# Editing an antibody Fv against histone deacetylase hdt1

Target, histone deacetylase hdt1 from rosids (possibly one domain of it): MEFWGEEVKAGVPTKVKPHAGCLLHLSQAVLGEAKKDKASEPVLLSVKIDGKKFVIATLKSDSIPQWSFDLVFPKEFELSHNWKHGSVYFTGYLSDAVDEPYPFLYFISL

Starting Fv, with heavy and light chains each numbered sequentially: VH: QVQLLQSGAELVRPGSSVKISCKASGYSFTGYDMHWVKQRPGQGLEWIGQIMPYNGQTHYNGNFRDKATLTADKSSSTAYMHLSSLTSEDSAVYFCARLLSINRIFDYWGQGTLVTVSA VL: DIQMTQSPASLSVSVGETVTITCRASENIDGFLIWYQQKQGKSPQLLVYAATELTDGVPSRFSGSGSGTQYSLKINSLQSEDFGSYYCQHNLQLPFTFGAGTKLEIK

Predicted starting complex, target first:
Amino acid sequence: MEFWGEEVKAGVPTKVKPHAGCLLHLSQAVLGEAKKDKASEPVLLSVKIDGKKFVIATLKSDSIPQWSFDLVFPKEFELSHNWKHGSVYFTGYLSDAVDEPYPFLYFISL
Amino acid sequence: QVQLLQSGAELVRPGSSVKISCKASGYSFTGYDMHWVKQRPGQGLEWIGQIMPYNGQTHYNGNFRDKATLTADKSSSTAYMHLSSLTSEDSAVYFCARLLSINRIFDYWGQGTLVTVSA
Amino acid sequence: DIQMTQSPASLSVSVGETVTITCRASENIDGFLIWYQQKQGKSPQLLVYAATELTDGVPSRFSGSGSGTQYSLKINSLQSEDFGSYYCQHNLQLPFTFGAGTKLEIK
Repeated sequence: MEFWGEEVKAGVPTKVKPHAGCLLHLSQAVLGEAKKDKASEPVLLSVKIDGKKFVIATLKSDSIPQWSFDLVFPKEFELSHNWKHGSVYFTGYLSDAVDEPYPFLYFISL
Repeated sequence: QVQLLQSGAELVRPGSSVKISCKASGYSFTGYDMHWVKQRPGQGLEWIGQIMPYNGQTHYNGNFRDKATLTADKSSSTAYMHLSSLTSEDSAVYFCARLLSINRIFDYWGQGTLVTVSA
Repeated sequence: DIQMTQSPASLSVSVGETVTITCRASENIDGFLIWYQQKQGKSPQLLVYAATELTDGVPSRFSGSGSGTQYSLKINSLQSEDFGSYYCQHNLQLPFTFGAGTKLEIK
């Protein structure tokens, strides 16, 4: 098991690819520092995988600045958000695919 | 195409039990949680519980813990809900619904099964 | 458990009118809010998730808004196929709970 983290800057969608033979567990997202006059602005977090984009959470600096996930990715995906004023930090871990009890297709929508 | 096909309507007596089926097709049955929802006539929706077909793990709404039992058969791609000790309050349409985990929505629903409990 | 209070319970309106349905959560659900449409005798159909995100195939005359505990579904220029029942649901945490519904009828 290897810890993983990614800063996703404003306007910079970020591709993430798990190492061959590994699964990436997305565990949490947290907003970076916000200007006080923009603290109530909602921030939509998105994942793009297999050409489809999903909003996975909405954060707000003044009420819900972080969100926990239990999402598992066997392949490349793209993280993005619509916050113009800062970064969103995503954290999780990599695990060996042979040790994982869940079907790795659990999160893939057909 | 994804389809959830539920068993037919049931007319049953108070104190009896019923088992409702939900047959999945068009997707990997073990890759998605299955949820069950109750709708009484002219009333809103009530979440009953969930089952993970992969391993049979379940979680129940506390209101249904002594009422409903969820199971799944991987070989037939079918989820089941058993309702026990039926009363008139159990008369409702019951839906199965597939959970899409990435955004936690019910993206596909069964057609519903009407259960009528009549003396 | 989080309680969802939906209003109005029913509306009688004409084609072409604009309709707003509201949903209040008993505690902050921070945009984890879903809207469904249900035709009589059919299962619920997803319209909106994440409070504002229209699902594929939903006409742009539908829109979701709100934050915190207060949410709305707006239908601009109502069409004949829009009549039916509408439900909100939170998906912040288990148990999921639903509003009591809004029945939208032809005047």

All structures and binding outcomes here are computed predictions, not laboratory measurements.

## Step 1: heavy Y32D

Heavy Y32, in CDR-H1, only grazes target Y106 and S109. May I ask whether Y32D is bad news for binding?

Result: Yes, predicted binding falls sharply, and the parent sequence stays. No reliable pose emerges. Since the tyrosine makes so little contact, the trouble may be a negative charge near hydrophobic target residues, or lost support for the CDR loop.

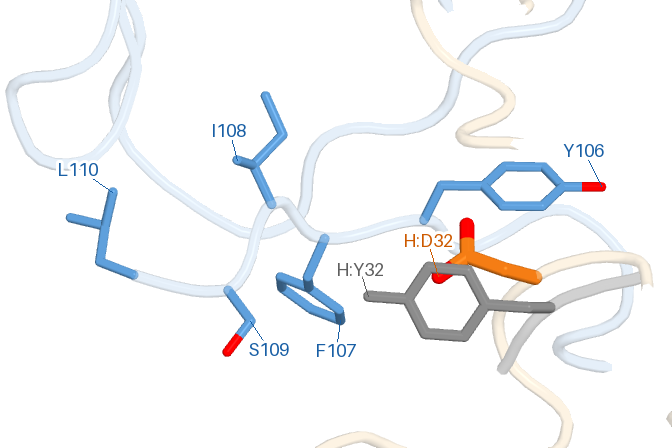
Heavy Y32D beside target Y106, F107 and S109, with the old side chain gray, the new one orange and target residues blue. Throughout, dashed lines are the polar contacts of just the one model drawn; the text goes by what most predictions agree on, which may be fewer bonds.

## Step 2: light F32H

Light F32, in CDR-L1, rests against target A57 and W67. Does F32H reduce affinity?

Result: No, predicted affinity is about the same, and the edit is not kept. Histidine still meets target W67 and touches T58 instead of A57. A smaller, more polar ring can apparently serve against the tryptophan.

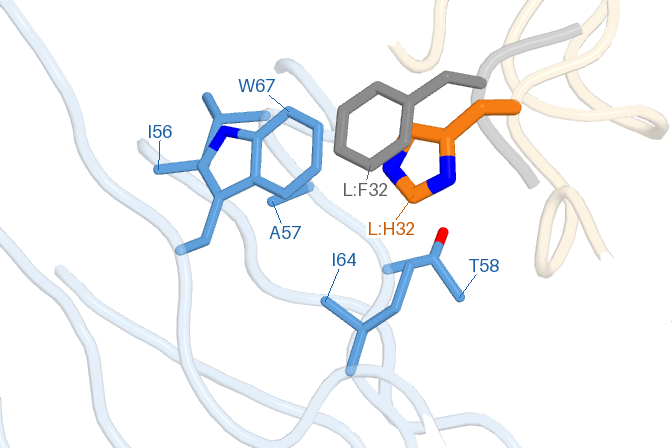
Light F32H with target A57, T58 and W67.

## Step 3: heavy Y32H

Heavy Y32 still makes only glancing contact with target Y106 and S109. Is Y32H worth it?

Result: Not for binding, as no real change is expected. The parent sequence stays. Histidine has no stable target contact, while heavy Y54 gains one with target Y106. Set beside aspartate, this suggests that a mostly uncharged ring matters more here than direct contact.

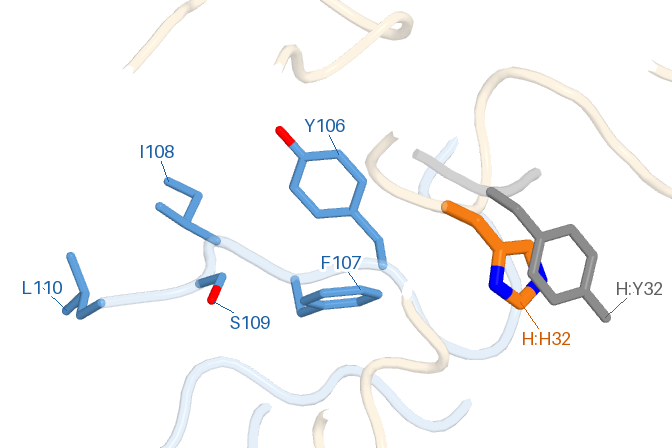
Heavy Y32H near target Y106, F107 and S109.

## Step 4: heavy N103V

Heavy N103, in CDR-H3, brushes F54 and V55 on a target strand. What is the binding outcome of N103V?

Result: A predicted improvement, and the edit is carried forward. Valine packs against target F54 and I56, where a compact nonpolar group probably suits better than a polar amide. The pose also shifts. Light D30 gains contact with target W67 but loses its hydrogen bond to target S63, and light F32 leaves target A57.

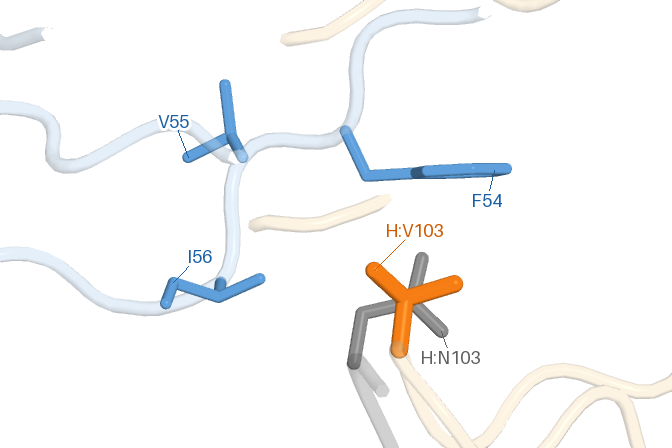
Heavy N103V against target F54, V55 and I56.

## Step 5: heavy G31S and light F32Y

Heavy G31, in CDR-H1, lies at the fringe of target Y106 and F107, and light F32 leans on target W67. I'm curious: do G31S and F32Y leave the target bound more firmly than the parent sequence does?

Result: No, much less firmly in the prediction, and both are dropped. The complex has no dependable pose. Each edit adds a hydroxyl that might lack a hydrogen-bond partner, but their effects cannot be separated.

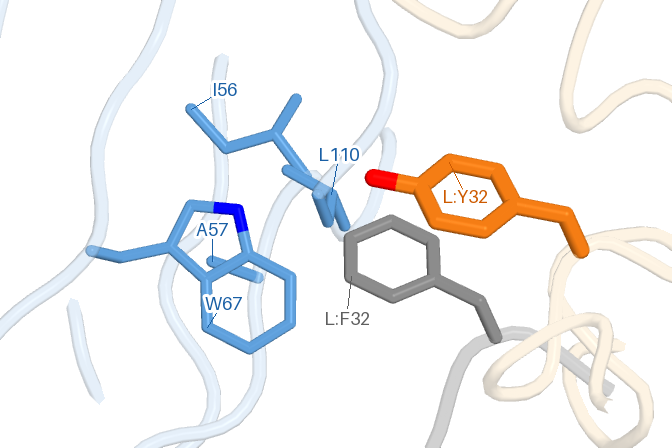
Light F32Y with target I56, A57 and W67.

## Step 6: heavy G31Y and Y32F

Heavy G31 is just within reach of target Y106 and F107, and heavy Y32 now skims F107. Would G31Y with Y32F be bad news for binding?

Result: No, the prediction is good news, and both join the parent sequence. Heavy Y31 packs against target Y106, while heavy F32 lightly touches target Y106, F107 and S109. More aromatic surface against this aromatic target loop is a plausible reason, though the credit belongs to the pair.

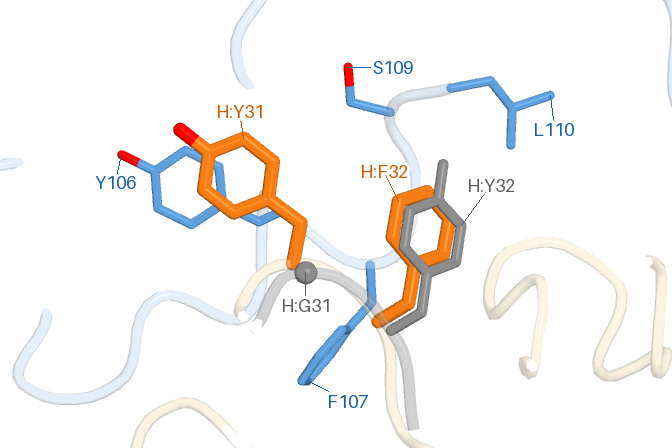
Heavy G31Y and Y32F beside target Y106, F107 and S109.

## Step 7: heavy V103L

Heavy V103 sits against target F54. Does V103L lower affinity?

Result: Yes, predicted affinity drops steeply, so valine stays. No trustworthy pose is found. Leucine is also nonpolar, but it is longer and branches farther from the backbone, so the site probably selects for shape as well as hydrophobicity.

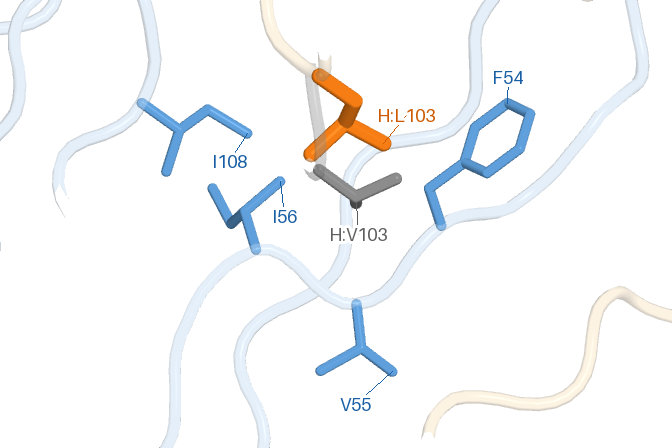
Heavy V103L near target F54, V55 and I56.

## Step 8: heavy S101A and light Y49G

Heavy S101, in CDR-H3, contacts target F107. Light Y49, a framework residue, lies against target V55 and hydrogen-bonds to its backbone. Are S101A and Y49G worth making?

Result: Probably not. Binding is predicted to fall a long way, and neither is kept. The model settles on no convincing pose. Glycine can supply neither the tyrosine's packing nor its side-chain hydrogen bond, a likely cost, but the lost serine hydroxyl may also matter.

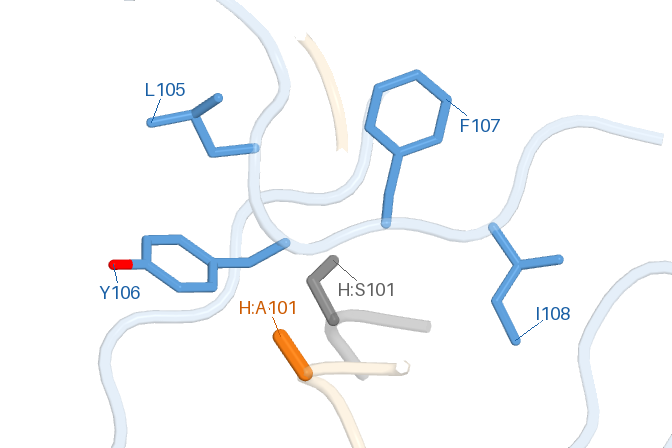
Heavy S101A beside target Y106, F107 and I108.

## Step 9: heavy S101N and light F32E

Heavy S101 meets target F107, and light F32 meets target W67. What happens to binding with S101N and F32E?

Result: A large predicted reduction, so the parent sequence stands. Heavy N101 only grazes target L71 and Y106, and light E32 holds no steady contact.

The pose shifts, with heavy Y31 reaching target P74, and heavy I105 and light Y49 reaching target F54. Meanwhile light D30 loses target I64 and W67, and light A50 loses target V55. A carboxylate is probably a poor substitute for a ring against tryptophan, though neither edit is tested alone.

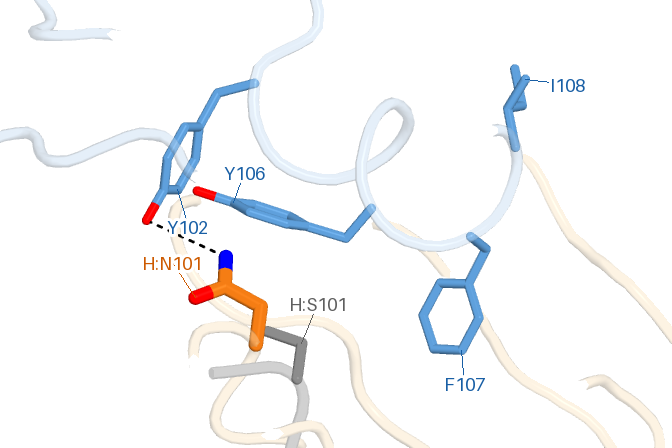
Heavy S101N near target Y102, Y106 and F107.

## Step 10: heavy S101D and D107R

Heavy S101 rests on target F107, while heavy D107, also in CDR-H3, hardly reaches target L110. Do S101D and D107R give a firmer hold than the parent sequence has?

Result: No, the modelled hold is about as firm, and the edits are set aside. Heavy D101 just brushes target F107, and heavy R107 has no lasting contact. Heavy S28 and F32 gain packing on target Y106, which may compensate. Serine at heavy 101 therefore seems replaceable, at least in this pairing.

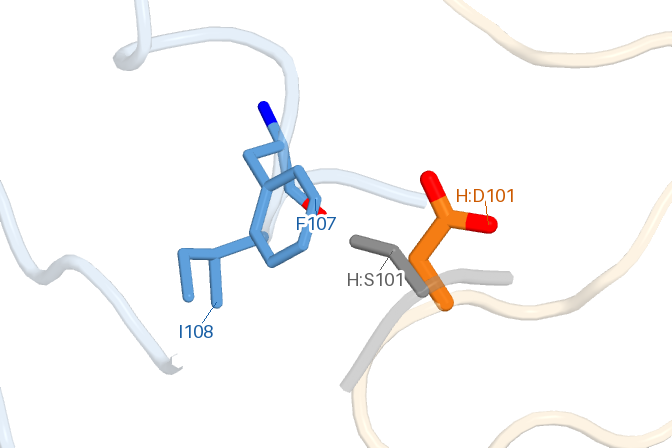
Heavy S101D with target F107 and I108.

## Step 11: heavy I102Y and light L92E

Heavy I102, in CDR-H3, nestles among target V47, F54, F73 and I108. Light L92, in CDR-L3, packs against target W67. May I ask whether I102Y with L92E spells trouble for binding?

Result: Yes, predicted binding is far weaker, and both are discarded. No reliable pose remains. Tyrosine may crowd the hydrophobic cluster, and glutamate puts a charge where leucine covered a ring. Either or both could be responsible.

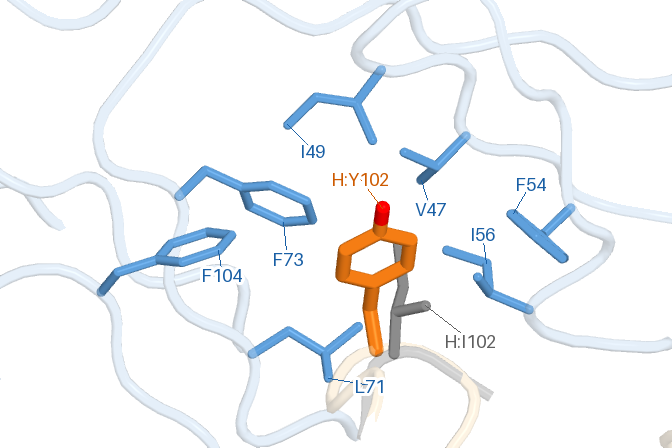
Heavy I102Y among target V47, F54, I56 and F73.

## Step 12: heavy I102S

Heavy I102 has the same hydrophobic neighbors, target V47, F54, F73 and I108. Does I102S on its own reduce affinity?

Result: Yes, greatly in the prediction, so isoleucine stays. The variant cannot be placed with confidence. Small, polar serine would leave the cluster poorly filled, which suggests that isoleucine anchors the interface.

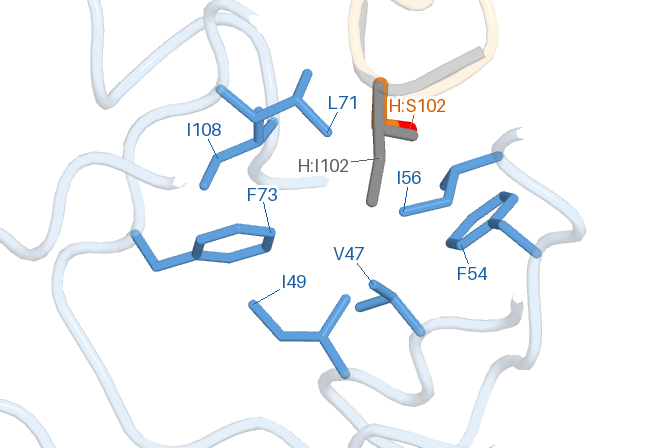
Heavy I102S, laid onto the parent sequence's pose, among target V47, F54, F73 and I108.

## Step 13: heavy Y54A and light Y49E

Heavy Y54, in CDR-H2, lies on target Y102 and P103. Light Y49 packs on target V55 and hydrogen-bonds to its backbone. Are Y54A and Y49E worth a try?

Result: Probably not, as a steep fall in binding is expected. Both tyrosines stay. The variant yields no credible pose. Alanine removes a ring from the target loop, and glutamate cannot donate the hydrogen bond that a tyrosine hydroxyl can. How the loss divides between them is unknown.

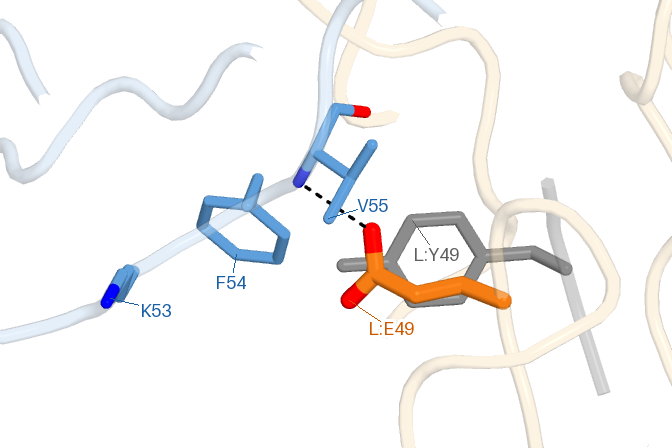
Light Y49E beside target K53, F54 and V55.

## Step 14: heavy Y31F

Heavy Y31 packs against target Y106. What is the binding outcome of Y31F?

Result: No meaningful shift is predicted, and tyrosine is retained. Phenylalanine rests on neighboring target F107 instead. The hydroxyl appears dispensable, with either target ring able to serve as a partner.

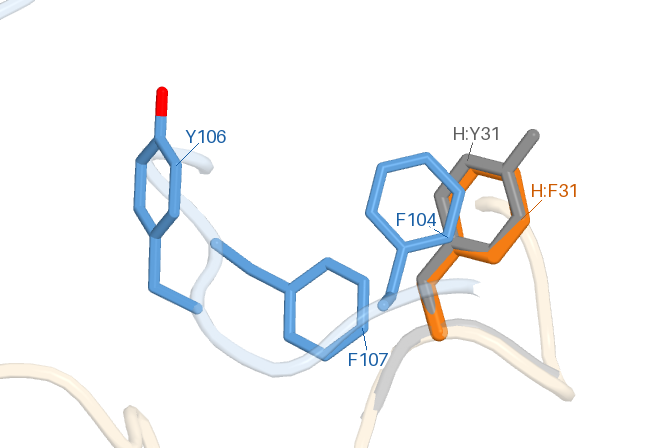
Heavy Y31F with target F104, Y106 and F107.

## Step 15: light G31F

Light G31, in CDR-L1, has no consistent contact with the target. I'm curious: does G31F bind the target more firmly than the parent sequence does?

Result: Yes, far more firmly in the prediction, and the edit is carried forward. The new ring packs against target T58 and K60 on a strand and I64 in a loop. It probably covers nonpolar surface that glycine leaves bare, including the threonine's methyl group and the lysine's hydrocarbon stem.

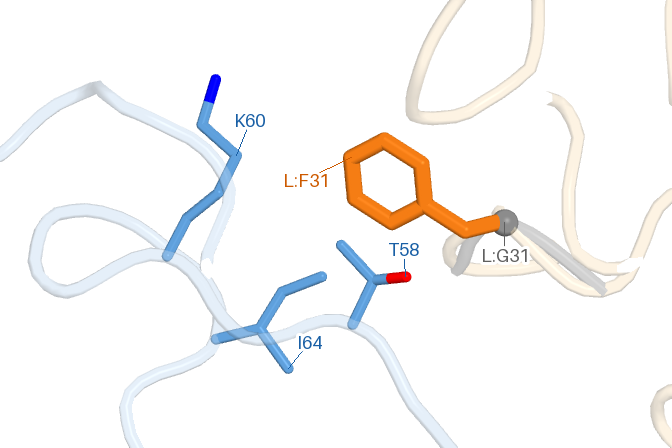
Light G31F against target T58, K60 and I64.

## Step 16: heavy Y31H

Heavy Y31 still leans on target Y106. Would Y31H be bad news for binding?

Result: No, the prediction is neither good nor bad, and the parent sequence stays. Like phenylalanine, histidine packs against target F107, and heavy N55 gains contact with target Y102. This position seems to accept a range of rings.

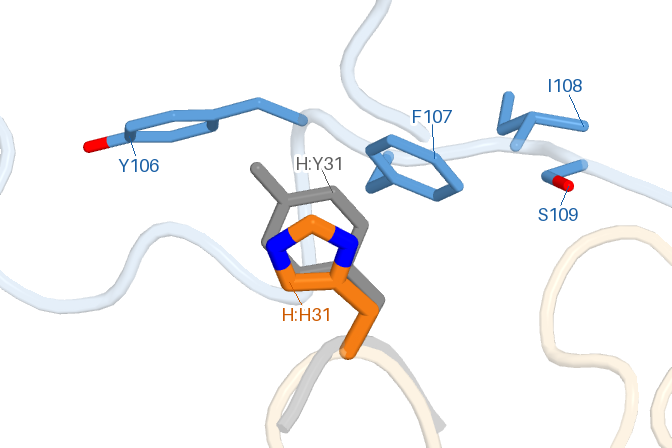
Heavy Y31H near target Y106, F107 and I108.

## Which design is best overall?

The design from step 15 carries heavy G31Y, Y32F and N103V, plus light G31F. It is predicted to bind far better than the start, with a confidently modelled interface.

Final sequence: VH: QVQLLQSGAELVRPGSSVKISCKASGYSFTYFDMHWVKQRPGQGLEWIGQIMPYNGQTHYNGNFRDKATLTADKSSSTAYMHLSSLTSEDSAVYFCARLLSIVRIFDYWGQGTLVTVSA VL: DIQMTQSPASLSVSVGETVTITCRASENIDFFLIWYQQKQGKSPQLLVYAATELTDGVPSRFSGSGSGTQYSLKINSLQSEDFGSYYCQHNLQLPFTFGAGTKLEIK

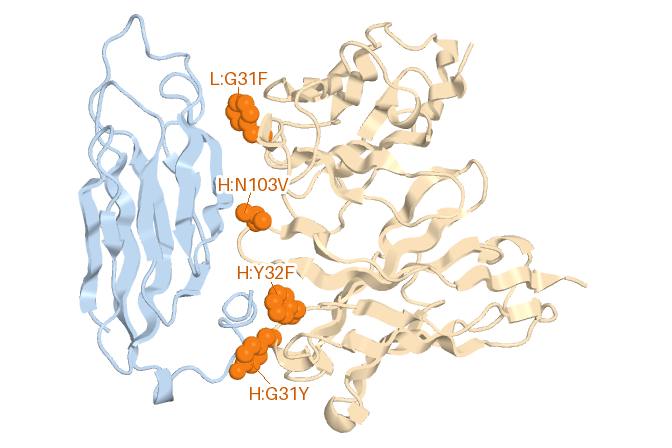
The whole final complex, with the target pale blue, the binder pale orange and side chains that differ from the start as orange spheres.

## What does this target want from a binder?

The predictions favor a hydrophobic core supplied by CDR-H3. Heavy I102 fits among target V47, F54, I56, F73 and F107, with heavy L100 on F54 and compact heavy V103 on F54 and I56.

On the light chain, they favor a ring at 31 against target T58, K60 and I64, and phenylalanine or histidine at 32 against target W67. Light D30 and L92 also pack on that tryptophan. Light Y49 hydrogen-bonds to the backbone of target V55, whose residue also contacts light A50 and E53.

Along the target loop from P103 to F107, the favored design presents heavy Y54 and rings at heavy 31 and 32, where the exact ring seems to matter little.

The clearest edits to avoid are aspartate at heavy 32, serine at heavy 102 and leucine at heavy 103, each sharply lowering predicted binding on its own. Paired edits also argue, less certainly, against removing light Y49 or heavy Y54, enlarging heavy I102, or placing glutamate against target W67.